# Editing a minibinder against a PemK/MazF family toxin

The starting design was a 91-residue minibinder with three helices and an acidic loop, set against a PemK/MazF family toxin from a type II toxin-antitoxin system.

Target sequence: MFSDKRRGDIWWMVDTHRKPADTCLIRGDRPVIVVSSDSANQTGNTVTVVPMTSSPARLARGDGYCDNVLLLGYGEPSMALPRQVHGADRADLQQYLGHLTDADMRRLDAALQSALGL

Starting design: GDEFEEFLEAAKKDDDDDEPEPFDNEQELIIAYFSWLIVKEADEIRKYLKEINKGNNLFSDDEIDEKVNEIYRIMKNRFKALQEKLEELEN

Co-folded model of the target and the binder:
């Protein structure tokens, strides 16, 4: 998994967009999971991503809370936040960190379907 | 100890800004702390299984993931059952 962003890749994303200080949206540089299709990832300047957090409070809430997906063994324990799926400039994904297993990707797919009403 | 205090500070500070439901009282914070410890233990189990498998190639990454997710769910369910039993004894 090299220069092309592929579905299931985990990348360090630099957060270049300003958000209001009182936003409810997750902010800051962080790992993200590419969830846009491989064909979409090859043909444009953007990708669609799900952010991850290592927040102890989110981890304590547990897998499934708010559609969140617990991800273990990719470094520190982390939670994917599918309800905050968003577009990103592919240039902001600056460091490849890994790739989800198929099992974890299936769990994230189910959580995205739930979060998006599909 | 110091891990619990670190958890409390991180849980109060949580700078991700989208925590929809804050912990309501000290008892909920203590329960959350143990829930967080369960996550850390499950992560260590996954790392351990991956390390053992590395020299032996006995399981796929998917098989390890499925087992660890099941172990996490079992630990969480048993912790919840203990919480419910303790509440019954207080009555």
């Amino acid at each position: 998994m090299f220069s092309d962003k592929r579905r299931g890749d985990i990348w360090w994303m630099v957060d270049t967009h300003r958000k209001p200080a009182d936003t409810c949206l997750i902010r800051g540089d962080r790992p993200v999971i590419v969830v846009s299709s491989d064909s979409a990832n090859q043909t444009g300047n953007t990708v669609t991503v799900v952010p991850m957090t290592s927040s102890p409070a989110r981890l304590a809430r547990g897998d499934g809370y708010c559609d969140n997906v617990l991800l273990l063994g990719y470094g520190e324990p982390s939670m994917a936040l599918p309800r905050q799926v968003h577009g990103a400039d592919r240039a902001d994904l600056q460091q490849y960190l890994g790739h989800l297993t198929d099992a974890d990707m299936r769990r994230l797919d189910a959580a995205l379907q739930s979060a998006l009403g599909l | 100890g110091d891990e619990f205090e670190e958890f409390l500070e991180a849980a109060k500070k949580d700078d991700d800004d989208d925590e929809p439901e804050p912990f309501d009282n000290e008892q909920e914070l203590i329960i959350a702390y143990f829930s967080w410890l369960i996550v850390k233990e499950a992560d260590e189990i996954r790392k351990y299984l991956k390390e053992i498998n590395k020299g032996n190639n006995l399981f796929s990454d998917d098989e390890i993931d499925e087992k660890v997710n099941e172990i996490y769910r079992i630990m969480k369910n048993r912790f919840k059952a203990l919480q419910e039993k303790l509440e019954e004894l207080e009555n």

All structures and binding effects here were predicted by computation, not measured in experiments.

The binder's first helix rested on target P56, and its acidic loop paired with target R27, R30, R58 and R61. Helix 2 covered a largely nonpolar surface including target L59, A60, L70 and P77. Helix 3 reached target D63 and the stretch from target T101 to R107. Below, residues belong to the binder unless marked as the target's.

## Round 1: D65T

In helix 3, D65 hydrogen-bonded to target T101 but lay near the like charge of target D104. Threonine improved predicted binding, and the edit was carried forward. T65 settled against target A103, and the gain probably came from trading charge repulsion for a small packing contact.

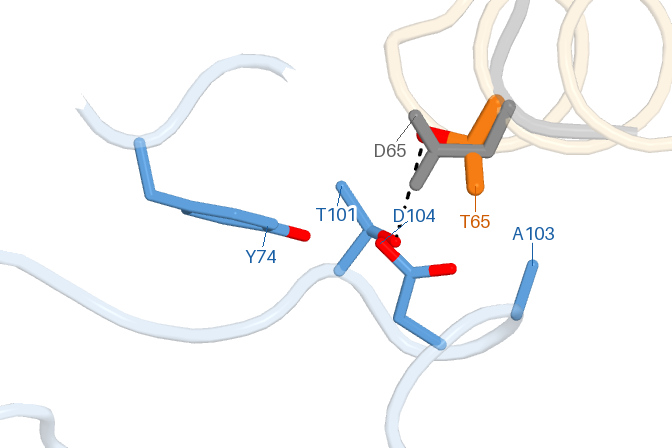
D65T among target T101, A103 and D104, with the old side chain gray, the new one orange and target residues blue. These views use one predicted model apiece and draw its polar contacts as dashes; the discussion ignores those that don't recur across predictions.

## Round 2: D17Q

Loop residue D17 now formed a salt bridge with target R58. With glutamine, predicted binding was essentially unchanged, so the edit was not kept. Q17 only grazed the target, while D16 switched its salt bridge from target R30 to target R58, perhaps compensating.

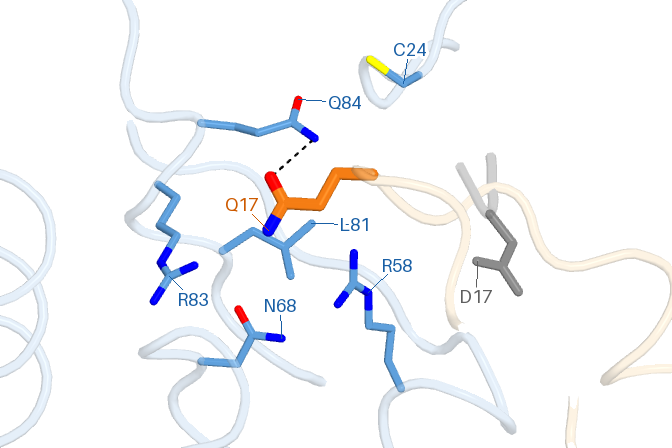
D17Q near target C24 and R58, with the old binder laid onto the new pose.

## Round 3: D43S and Y72M

D43 in helix 2 touched target P77. Y72 in helix 3 lay against target D63 and L70, hydrogen-bonding to the former's backbone. Predicted binding was weaker than for the best design so far, and both edits were dropped. S43 still met target P77 and M72 still met target L70. Methionine lacks tyrosine's hydroxyl, making the lost hydrogen bond a plausible cause, though neither edit was isolated.

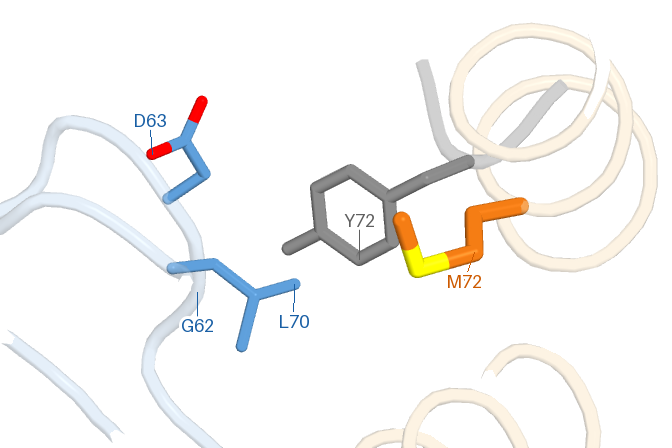
Y72M beside target G62, D63 and L70.

## Round 4: A32L and Y72M

A32 in helix 2 only brushed target A60, while Y72 spanned target D63 and L70. This variant was expected to be a much weaker binder and was discarded. L32 pressed against target A60 and M72 against target L70 and L72, but the tyrosine hydrogen bond vanished and V39 left target L59 and P77. The bulkier leucine may have displaced helix 2.

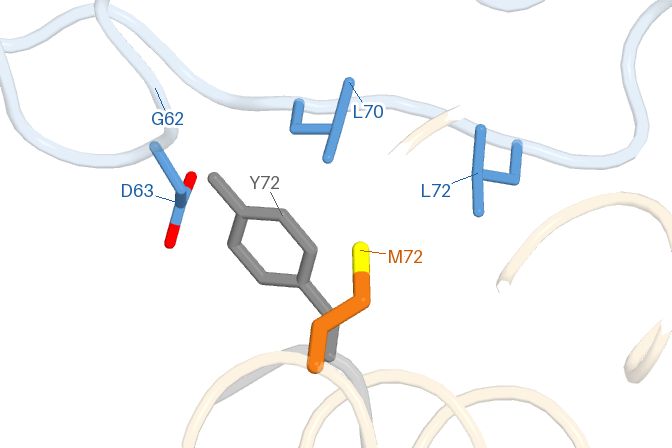
Y72M with target D63, L70 and L72.

## Round 5: W36E and N69D

W36 in helix 2 covered target P56 and L59. N69 in helix 3 hydrogen-bonded to target D104 and touched target R107. Together the edits reduced predicted binding and were not retained. D69 made a salt bridge with target R107 but approached the negative target D63. E36 hardly reached the target, and F7 and V39 lost packing. Both charge repulsion and lost nonpolar cover could have contributed.

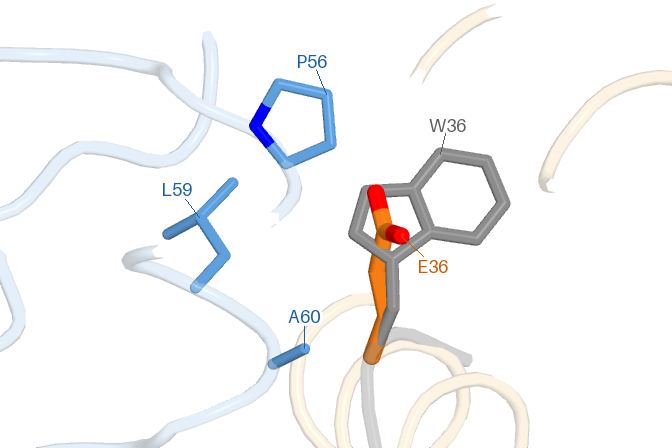
W36E facing target P56, L59 and A60.

## Round 6: A10L

A10 in helix 1 sat against target P56. Leucine left predicted binding about the same, so alanine stayed. L10 met the same proline, and its extra bulk apparently added nothing useful.

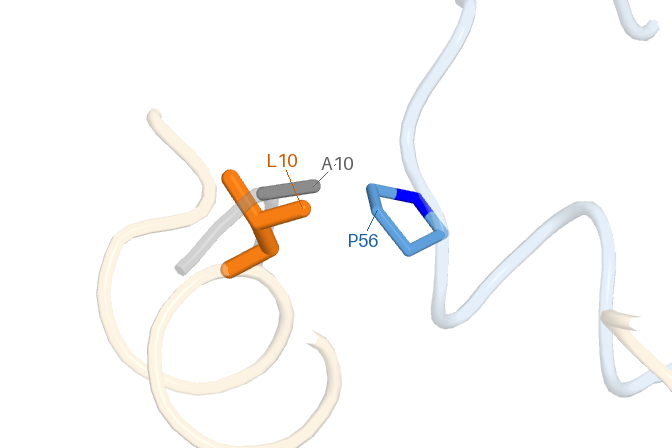
A10L next to target P56.

## Round 7: D18E and Y72S

Loop residue D18 touched target C24 and formed a salt bridge with target R58, while Y72 engaged target D63 and L70. Predicted binding was reduced, and neither edit was kept. E18 had a backbone hydrogen bond to target R58 in place of the salt bridge, and S72 scarcely reached target L70. Serine has a hydroxyl but was probably too short to replace tyrosine, although the loop edit may also have mattered.

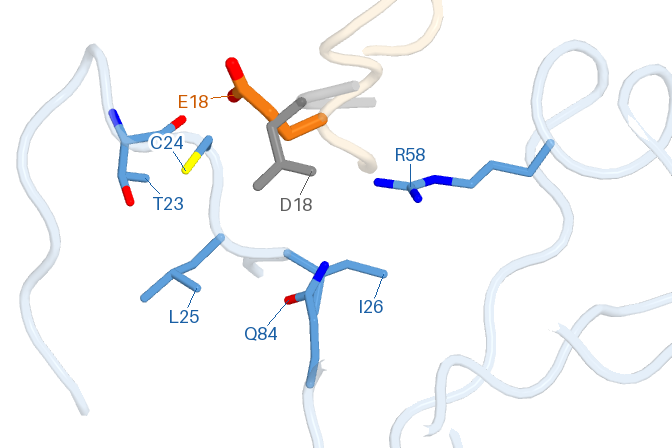
D18E near target C24, I26 and R58.

## Round 8: D14L and D43N

D14 in the loop hydrogen-bonded to target S55, and D43 leaned on target P77. The pair made no appreciable difference to predicted binding and was set aside. L14 had no lasting contact, whereas N43 hydrogen-bonded to the backbones of target G73 and G75. A loss and a gain may have cancelled, or neither mattered much.

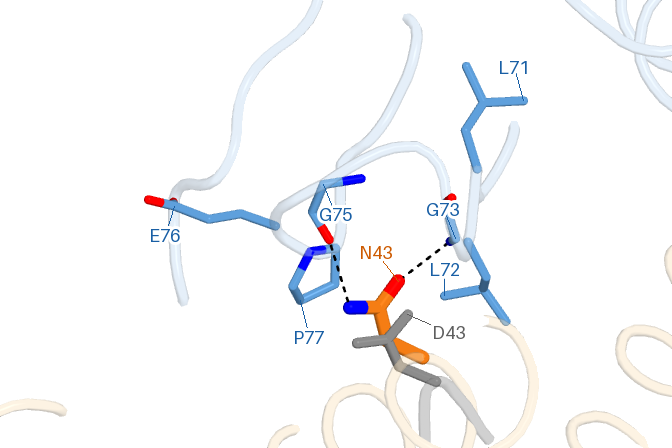
D43N among target L72, G73, G75 and P77.

## Round 9: A11I and Y72K

A11 in helix 1 lightly touched target P56, and Y72 held its place against target D63 and L70. Predicted binding was far weaker, so the best design so far stood. I11 reached target A57, while F7 and V39 lost packing. K72 touched target L72 but lacked the hydrogen bond and lay near the positive target R107. Repulsion there and crowding at helix 1 were both plausible causes.

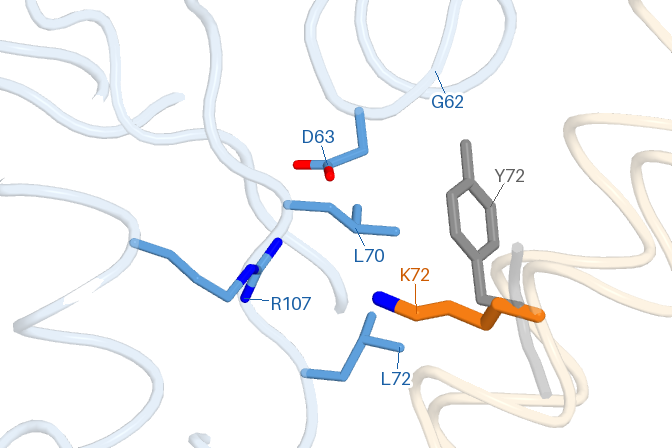
Y72K with target D63, L70, L72 and R107.

## Round 10: D16W and D61L

In the loop, D16 formed a salt bridge with target R30 and a hydrogen bond with target T53. D61 in helix 3 merely skimmed target T101. The edits sharply reduced predicted binding and were discarded. W16 made only glancing contacts, and L61 remained peripheral. Losing the aspartate's polar anchoring seemed the likelier cause, though it was not tested alone.

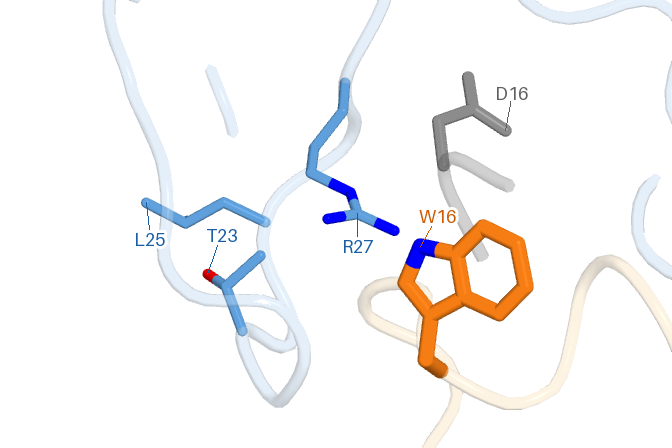
D16W near target T23, L25 and R27, with the old binder laid onto the new pose.

## Round 11: S35G and N69H

S35 in helix 2 rested on target A60, and N69 contacted target D104 and R107. Predicted binding was stronger, and both edits joined D65T in the best design so far. H69 lay against target R107 and hydrogen-bonded to it, while G35 made little contact. Histidine may have suited the arginine better, or glycine may have eased the fit of helix 2. Their effects could not be separated.

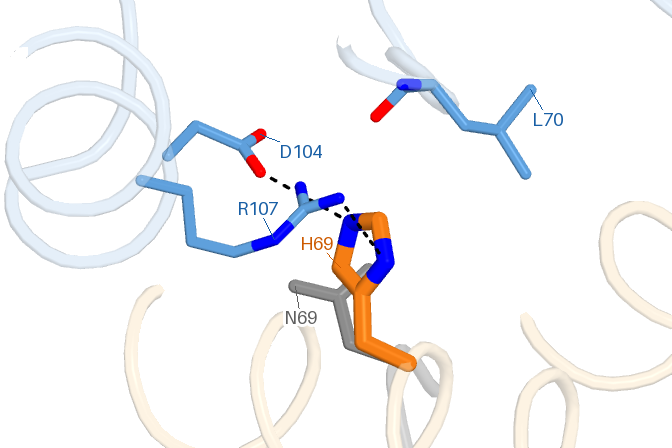
N69H beside target L70, D104 and R107.

## Round 12: A10K and E19P

A10 touched target P56, while loop residue E19 met target A57 and formed a salt bridge with target R61. Predicted binding held roughly level, and the edits were not adopted. K10 kept the proline contact. P19 nestled against target C24, L25 and I26, with a backbone hydrogen bond to target R58. These gains may have been offset by the missing salt bridge and lost packing at D18, W36 and V39.

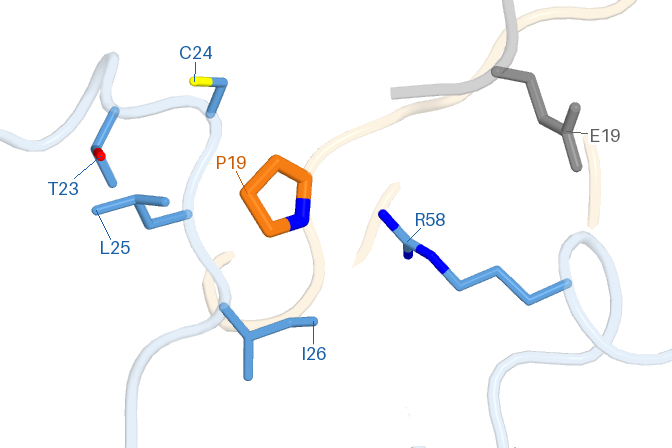
E19P near target C24, L25, I26 and R58, with the old binder laid onto the new pose.

## Round 13: D17A and E21D

In the current loop, D17 only brushed target S55, A57 and R58, and E21 made a backbone hydrogen bond to target R61. The variant was expected to be a stronger binder and became the best design so far. The edited residues' contacts did not explain this, since A17 stayed marginal and D21 had no stable partner. The loop may have settled better: although D18 lost contacts, D14 gained a hydrogen bond to the backbone of target A57, and D16 a backbone hydrogen bond to target R58.

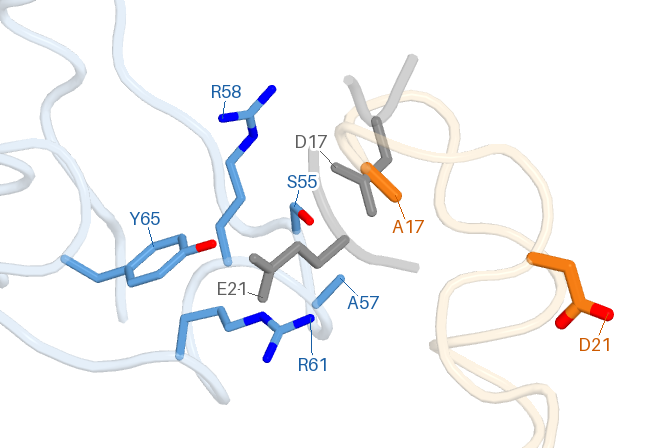
D17A and E21D with target S55, A57, R58 and R61.

## Round 14: E66D

E66 in helix 3 touched target A103 and formed a salt bridge with target R106. Shortening it left predicted binding effectively unchanged, and glutamate stayed. D66 paired with target R106 and R107, while H69 lost its hydrogen bond. Either acid seemed adequate here.

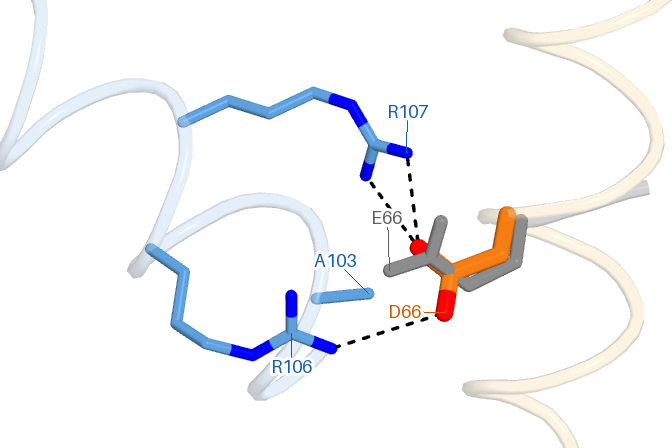
E66D facing target A103, R106 and R107.

## Round 15: A10G and E66A

A10 lay against target P56, and E66 against target A103 and R106. Weaker predicted binding followed, and the pair was dropped. G10 hardly met the proline, A66 had no persistent contact, and some loop contacts rearranged. Lost packing, the lost salt bridge or glycine's tendency to loosen a helix could each have contributed.

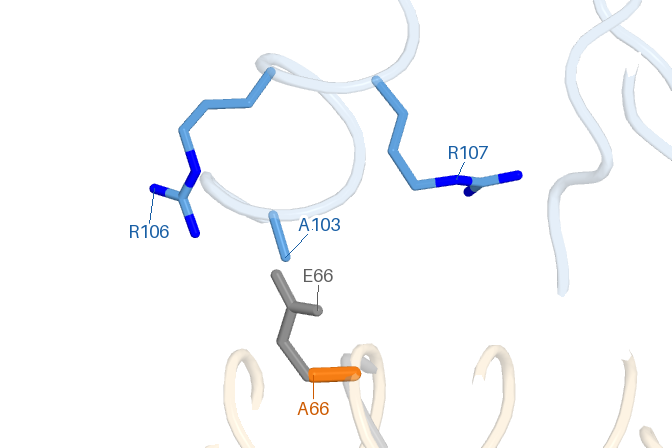
E66A beside target A103, R106 and R107.

## Round 16: K76F

K76 in helix 3 grazed target A60, R61 and G62. Predicted binding was about the same with phenylalanine, which was not kept. The ring rested on target R61 and G62, but covering this fairly polar surface apparently offered little.

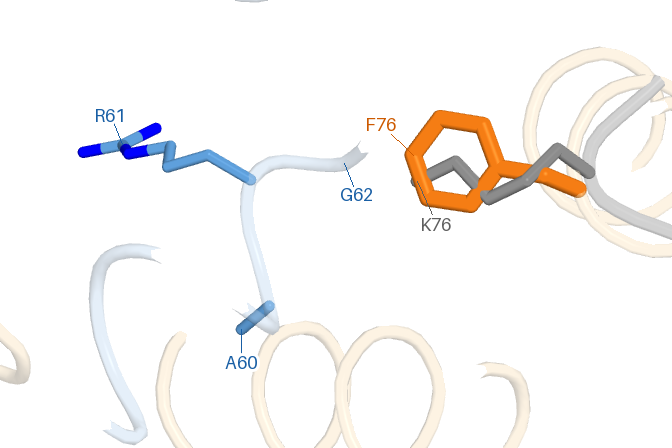
K76F near target A60, R61 and G62.

## The design with D17A, E21D, S35G, D65T and N69H

The best design overall came from round 13. Its predicted binding was far stronger than the starting design's, and its interface was modelled with confidence.

Final design: GDEFEEFLEAAKKDDDADEPDPFDNEQELIIAYFGWLIVKEADEIRKYLKEINKGNNLFSDDEITEKVHEIYRIMKNRFKALQEKLEELEN

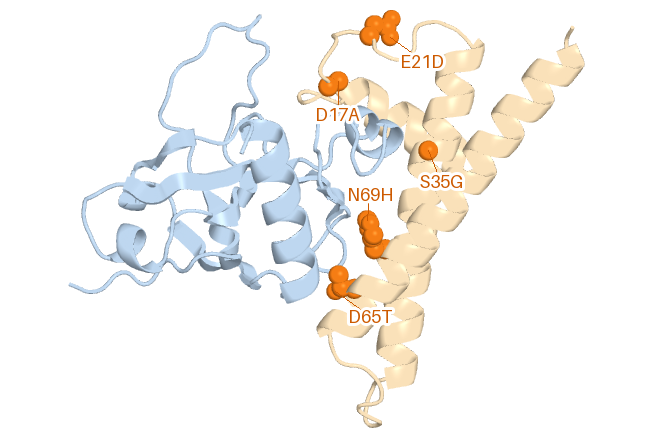
The whole final complex, with the target pale blue, the binder pale orange and side chains that differ from the start as orange spheres.

## What this target wants from a binder

The predictions favored a nonpolar center flanked by well-placed polar groups. F7, A10, W36 and V39 covered the surface formed by target P56, L59, A60, L70 and P77. Y72 supplied both a ring for packing and a hydroxyl for the backbone of target D63. Every variant replacing it had weaker predicted binding, though each carried a second edit.

Acidic side chains were favored where they had a definite partner, as with D16 at target R30 and either acid at position 66 beside target R106. Near target D104, neutral threonine was preferred at position 65, the only gain traced to a single edit. G35 with H69, and A17 with D21, were favored as pairs.

The predictions argued against placing like charges together and, on the evidence of paired edits, against making position 36 acidic, removing the acid at 16 or 66, or enlarging A11 or A32. Extra nonpolar bulk at positions 10 and 76 was tolerated but brought no predicted gain.